# Nanobody mutations at a helix-and-strand site on a thioredoxin domain

The site on this thioredoxin domain-containing protein from Mortierellaceae poses a mixed chemical problem. Its helices, strands and loops place nonpolar side chains beside charged residues and exposed backbone groups, so a binder must cover greasy surface without leaving polar atoms buried and unpaired. All structures and outcomes described here are computed, and none has been tested by experiment.

Target sequence: MVRDIKSLTEFQTLIASGRKIVVHFQKSLAEPCLRFVPKFEAFSQDHEGIEFVAVDIELLPEVARGAGIEAIPTVMAYDGKRVVHWHVGGGVDDLQYLIERFD

Starting nanobody (VHH): EVQLVESGGGLVQPGGSLRLSCAASGFTFISYAMAWFRQAPGKEREGVSGISIFLDSTYYADSVKGRFTISSDNAKNTVYLQMNSLRPEDTAVYYCARAKVPLSLSDDIEDYAYWGKGTLVTVSS

This is the structural model for those sequences.
């Protein structure tokens, strides 16, 4: 299941938890994101050990700006506090590659 | 262009203290983790401590925990390393580095791209 991040503090707390996290940076009404969101949700249901979250870059511009997000959709993987991989675009093959970068 | 300028190195007796500074420019300061690495003669460069302002997080190498403190002054774009209880084995060139990727804090040298020229710390009687 994909959790919607609602604040900077929520984002910081999640990253600090030390869990494996996959972040979808999105705009909720943008066509590439609309096509990707169902794929991301379905993918999340098959990977229980990973926290899947969404950040709407219009609702949380400070998080997007801090991360240097220049295009959407963008997906980033955190293992602990470290970004282990990221990509632009909404492909399931890219998601599979990304989660394989976890230890 | 990214620039990192270390200062504050010098000669100090065992048990003494020094404070290193790293003045940073050319990037959004709060977005990128900053770290101190050190290299002793004949040894590989190793991580000492790092800080991410955005993530509100720090790390320390086991060899320096309790003796060294990393901090920042965000108004001055400067990272500090307060080094207390110095030992001869702390003798090294200390380098300031900036992470490759924003919003990522790591102790791995391969995650750092931009480096200062270093400042020498000598701990000797």
């Amino acid at each position: 299941m994909v959790r919607d991040i609602k604040s900077l503090t929520e984002f910081q707390t999640l990253i600090a938890s030390g869990r494996k996290i996959v972040v979808h940076f999105q705009k909720s009404l943008a066509e590439p994101c609309l096509r990707f969101v169902p794929k991301f949700e379905a993918f999340s249901q098959d990977h229980e050990g990973i926290e899947f979250v969404a950040v709407d870059i219009e609702l949380l511009p400070e998080v997007a700006r801090g991360a240097g997000i220049e295009a959407i959709p963008t997906v980033m993987a955190y293992d602990g506090k470290r970004v282990v991989h990221w990509h632009v675009g909404g492909g399931v093959d890219d998601l599979q590659y990304l989660i394989e970068r976890f230890d | 262009e990214v620039q990192l300028v270390e200062s504050g190195g010098g000669l100090v007796q065992p048990g003494g203290s020094l404070r290193l500074s790293c003045a940073a420019s050319g990037f959004t300061f709060i977005s990128y983790a900053m770290a101190w690495f050190r290299q002793a003669p004949g040894k590989e460069r190793e991580g000492v401590s790092g800080i991410s302002i955005f993530l509100d997080s720090t790390y320390y190498a086991d060899s320096v925990k309790g003796r060294f403190t990393i901090s920042s002054d965000n108004a001055k774009n400067t990272v500090y390393l307060q080094m207390n209880s110095l030992r001869p084995e702390d003798t090294a060139v200390y380098y300031c580095a900036r992470a490759k990727v924003p919003l990522s804090l790591s102790d791995d040298i391969e995650d750092y791209a931009y480096w200062g020229k270093g400042t020498l710390v000598t701990v000797s009687s």

Residues are numbered sequentially along each chain, not by an antibody scheme. The binder's CDR2 initially meets the target helices around Leu8, Ile15 and Val63, while CDR3 runs from target Ala67 to Lys81, Arg82 and Val83. Every mutation is in the binder, and each variant is compared with the working design, the best one up to that point.

## Asp56Asn

Asp56 in CDR2 has no steady contact with the target. Replacing it with its neutral amide is predicted to be tolerated without a clear gain, so the working design stays unchanged. Asn56 only grazes target Gln12, which suggests that this charge matters little.

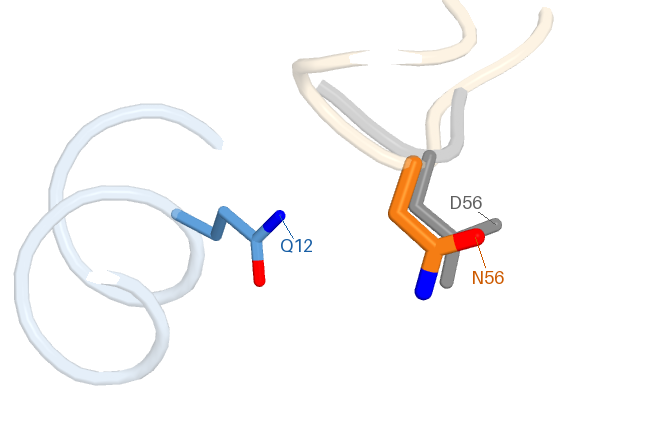
Asp56Asn near target Gln12, with the old side chain in gray, the new one in orange and the target in blue. Only one of the repeated predictions is pictured each time, with dashes for its possible hydrogen bonds; only those that persist from model to model count as bonds in the text.

## Leu105Pro

Leu105 in CDR3 rests against target Lys81, and their backbones share a hydrogen bond. Proline is predicted to be severely damaging and is not kept. The variant cannot be placed reliably on the target. Proline lacks an amide hydrogen and restricts the backbone, either of which could disrupt the pairing.

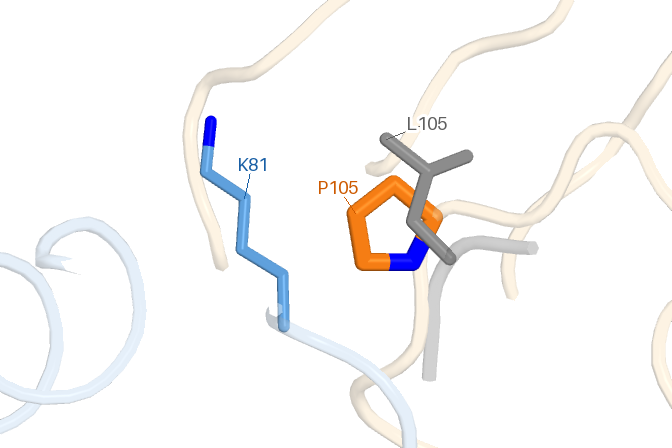
Leu105Pro beside target Lys81.

## Pro102Phe and Leu105Tyr

Aromatic rings replace Pro102, which contacts target Ala67, and Leu105, the partner of target Lys81. Predicted binding is much weaker, and both mutations are dropped. No dependable binding geometry emerges. The rings may crowd a closely fitted loop, but their effects cannot be separated.

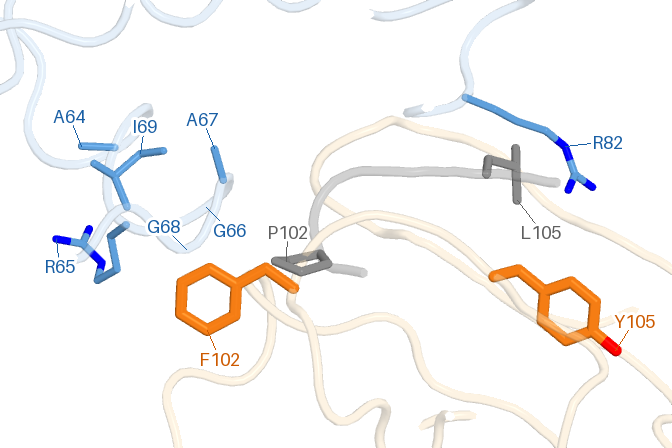
Pro102Phe and Leu105Tyr with target Ala64 through Ile69 and Arg82.

## Ser104Thr and Asp108Arg

Ser104 lies against target Val83 and hydrogen-bonds to its backbone, while Asp108 forms a salt bridge with target Arg82. The pair of mutations is expected to reduce affinity and is not adopted. The resulting complex is too uncertain to show whether the added methyl group, the reversed charge or both are responsible.

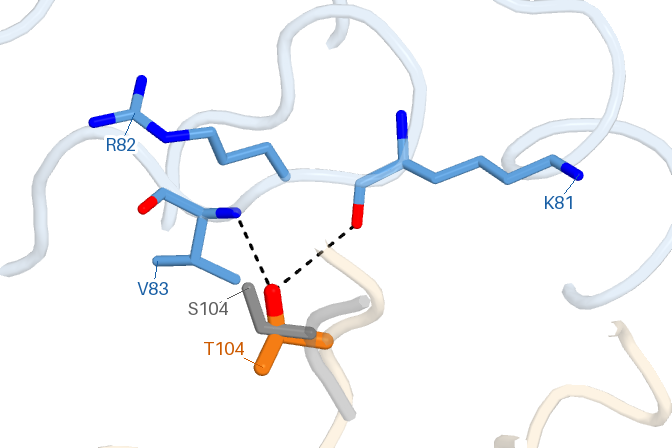
Ser104Thr alongside target Lys81, Arg82 and Val83.

## Leu55Asp

Leu55 in CDR2 makes a nonpolar contact with target Ile15. Aspartate is predicted to destabilize the complex greatly, so leucine stays. There is no trustworthy model of the new interface, but placing a carboxylate against hydrocarbon would probably strip away its water without compensation.

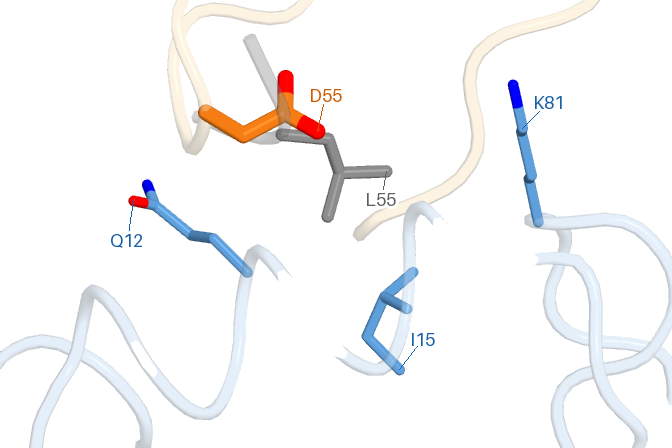
Leu55Asp with target Gln12, Ile15 and Lys81.

## Ser57Glu

Ser57 in CDR2 touches target Lys81. The glutamate variant is expected to be a much weaker binder and is set aside. Its position on the target is unresolved. An opposite charge nearby is evidently not enough, perhaps because the longer side chain does not fit.

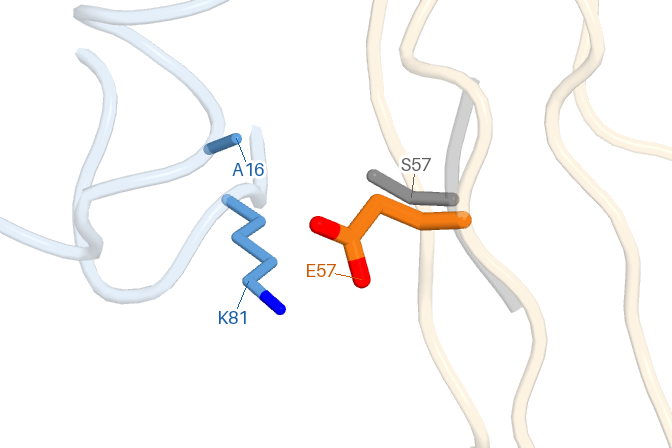
Ser57Glu near target Ala16 and Lys81.

## Leu55Phe

Phenylalanine replaces the leucine that contacts target Ile15. The mutation is predicted to be advantageous and enters the working design. Phe55 reaches target Phe11, Gln12 and Tyr78 as well as Ile15, while binder Phe54 trades packing against target Val63 for Gln12. The ring plausibly helps by covering more of this largely nonpolar patch.

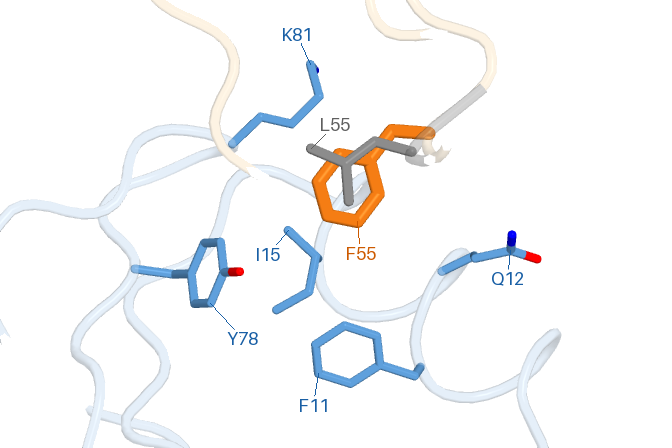
Leu55Phe among target Phe11, Gln12, Ile15, Tyr78 and Lys81.

## Leu103Gly

Leu103 in CDR3 sits against target Gly66 and Ala67, and its backbone hydrogen-bonds to target Tyr78. Removing the side chain is expected to enhance affinity substantially, and glycine is carried forward.

Gly103 keeps the bond to Tyr78 and adds a backbone-to-backbone bond with target Gly66. CDR1 also engages target Arg65, with binder Ile30 lying against it and Ser31 bonding to its backbone. Binder Phe54 regains target Val63, although both Phe54 and Phe55 stop packing against Gln12. Glycine's small size and flexibility probably let the loops settle closer to the helix.

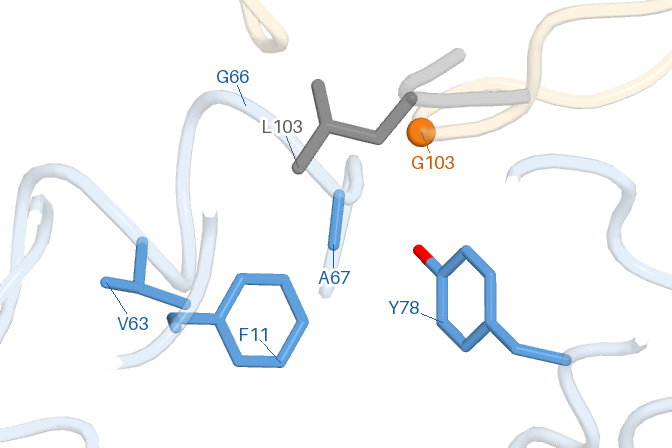
Leu103Gly with target Phe11, Val63, Gly66, Ala67 and Tyr78.

## Ser57Arg

In the working design, Ser57 both touches and hydrogen-bonds to target Lys81. Arginine makes predicted binding far weaker and is rejected. It loses those interactions and merely brushes target Ala16. Binder Phe55 shifts from target Lys81 to Gln12, and binder Ser106 loses target Arg82. Since long side chains of either charge fare badly here, size is the likelier cause.

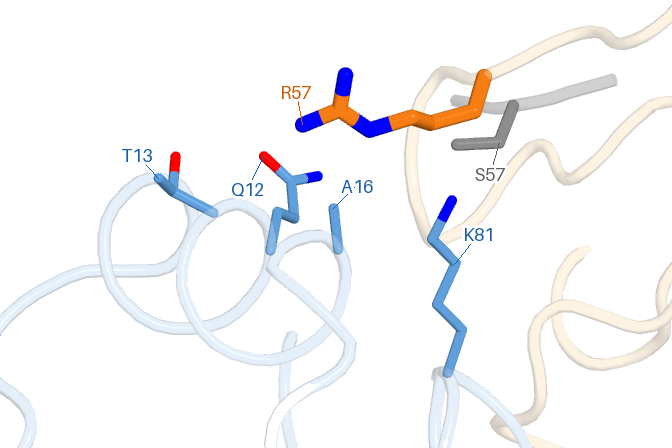
Ser57Arg with target Gln12, Thr13, Ala16 and Lys81.

## Val101Asn

Val101 in CDR3 leans on target Val83. Asparagine is predicted to be highly damaging, and valine is retained. No reliable arrangement of the complex results, though a polar amide would be a poor substitute in a contact between two hydrocarbon side chains.

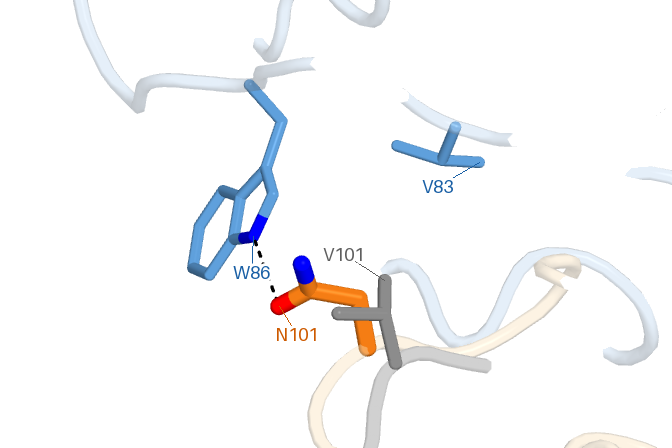
Val101Asn near target Val83 and Trp86.

## Phe55Ser

Phe55 now contacts target Ile15, Tyr78 and Lys81. Serine is expected to reduce affinity sharply and is not kept. The binder's placement becomes uncertain. As with aspartate, the likely problem is the loss of nonpolar cover over target Ile15.

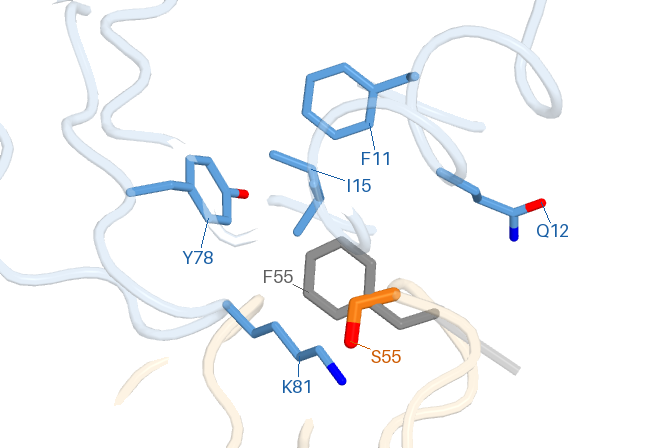
Phe55Ser among target Phe11, Gln12, Ile15, Tyr78 and Lys81.

## Phe55Leu and Asp108Arg

Leucine returns in place of the ring that contacts target Ile15, Tyr78 and Lys81, and arginine replaces Asp108, by now only in glancing contact with target Arg82. Together they are predicted to stabilize the complex, and this variant becomes the working design.

Leu55 contacts just Ile15 on the target, and Arg108 lies against Arg82 despite their like charges. Binder Ser57 loses its hydrogen bond to target Lys81, and binder Asp111 loses its salt bridge to Arg82. Arginines can stack through their flat guanidinium groups, but these contacts do not readily explain the gain, and neither mutation can be credited alone.

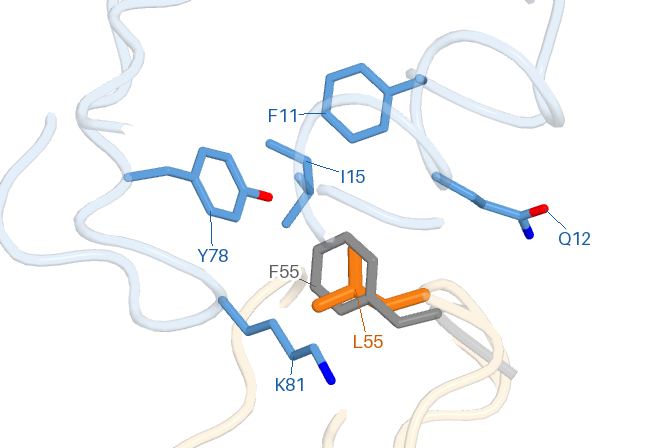
Phe55Leu with target Phe11, Gln12, Ile15, Tyr78 and Lys81.

## Ser106Leu and Arg108Gln

Ser106 and Arg108 in CDR3 both touch target Arg82. This variant is expected to be a weaker binder, so the working design stands. Leu106 keeps the contact, whereas Gln108 hardly reaches it. Binder Asp111 recovers its salt bridge, and binder Thr28 and Leu55 pick up target Arg65 and Lys81, respectively. With these apparent gains, the contacts leave the decline unexplained.

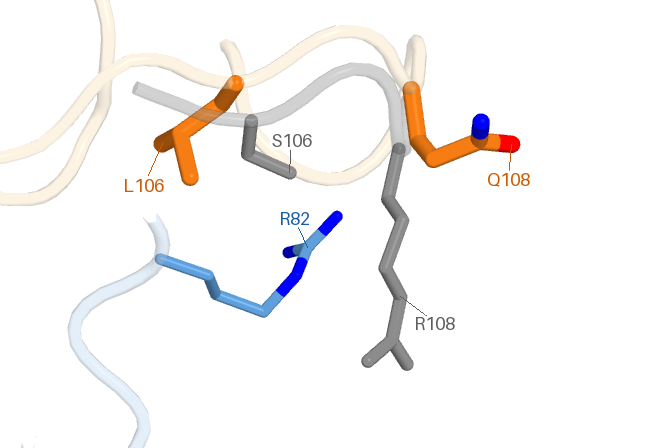
Ser106Leu and Arg108Gln around target Arg82.

## Leu55Ala and Pro102Val

Leu55 covers target Ile15, and Pro102 fits against target Ala67 and Gly68. Changing both is predicted to destabilize the complex severely, and neither mutation is retained. The bound structure is poorly defined. Alanine may be too short to cover Ile15, and valine may fail to hold the loop's turn, but either or both could be at fault.

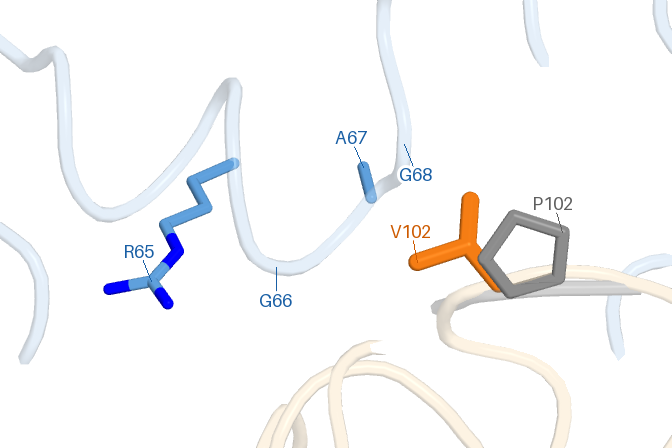
Pro102Val laid onto the earlier design's pose, with target Arg65, Gly66, Ala67 and Gly68.

## Arg108Tyr and Ile109Glu

Arg108 lies against target Arg82, while its neighbor Ile109 has no lasting target contact. Predicted binding is essentially unchanged, and the mutations are not carried forward. Tyr108 maintains the packing, Glu109 makes no steady contact, and binder Glu110 and Asp111 gain salt bridges to Arg82. Another flat side chain may therefore serve at position 108, and the added salt bridges bring no evident net benefit.

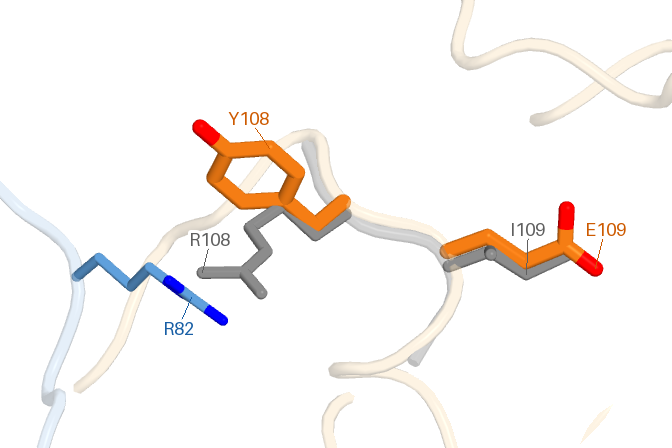
Arg108Tyr and Ile109Glu with target Arg82.

## Ser104His

Ser104 contacts target Val83 and hydrogen-bonds to its backbone. Histidine is expected to reduce affinity greatly, so serine remains. His104 preserves both interactions and also touches target Arg82, but binder Val101 loses its contact with Val83. The larger ring may displace that nonpolar contact, whose importance Val101Asn also suggests.

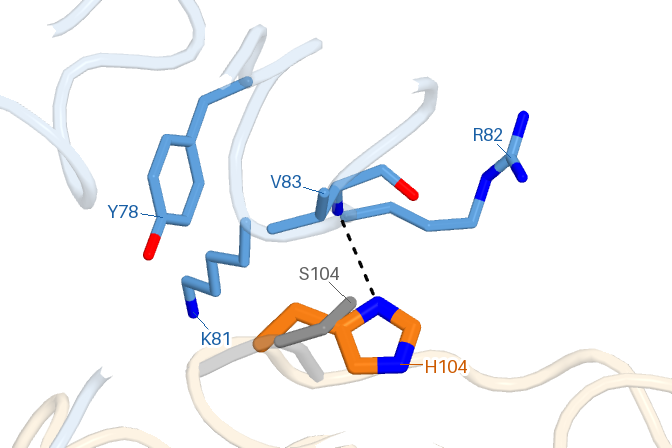
Ser104His with target Tyr78, Lys81, Arg82 and Val83.

## The resulting design

The best design overall is: EVQLVESGGGLVQPGGSLRLSCAASGFTFISYAMAWFRQAPGKEREGVSGISIFLDSTYYADSVKGRFTISSDNAKNTVYLQMNSLRPEDTAVYYCARAKVPGSLSDRIEDYAYWGKGTLVTVSS

It differs from the starting nanobody by Leu103Gly and Asp108Arg, position 55 having returned to leucine. Its interface is modelled with confidence, and its predicted binding is much stronger than that of the starting design.

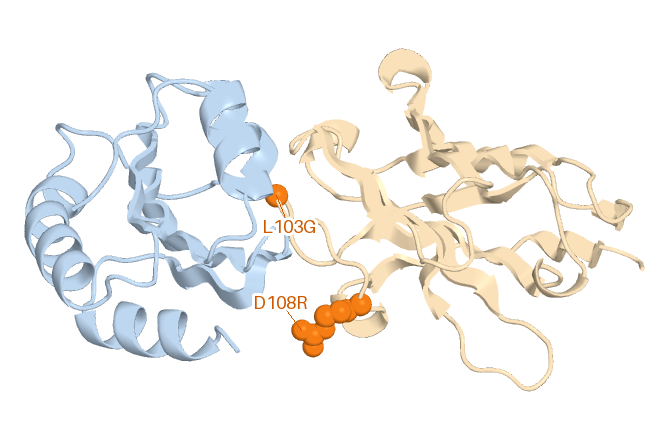
The whole final complex, with the target in pale blue, the binder in pale orange and the side chains that differ from the start as orange spheres.

## What this target wants from a binder

The predictions favor nonpolar cover of the helices combined with a close backbone fit. In CDR2, Phe54 lies over target Leu8, Phe11, Val63, Gly66 and Ala67, although no variant tests it. Position 55 calls for a sizeable hydrophobic residue, leucine or phenylalanine, against target Ile15, and position 57 does best as a small serine beside target Lys81.

In CDR3, glycine is favored at 103, where it bonds to the backbone of target Gly66 and appears to let CDR1 reach target Arg65. Nonpolar Val101 and small, polar Ser104 hold target Val83, while Leu105 pairs with the backbone of target Lys81. Pro102 seems worth keeping, though it is changed only alongside other mutations. Position 108 appears more permissive, with arginine or tyrosine able to lie against target Arg82.

The predictions disfavor small polar or acidic residues at 55, long charged ones at 57, a polar amide at 101, bulk at 104 and proline at 105. They also give little reason to pursue salt bridges to target Lys81 or Arg82 at the expense of fit.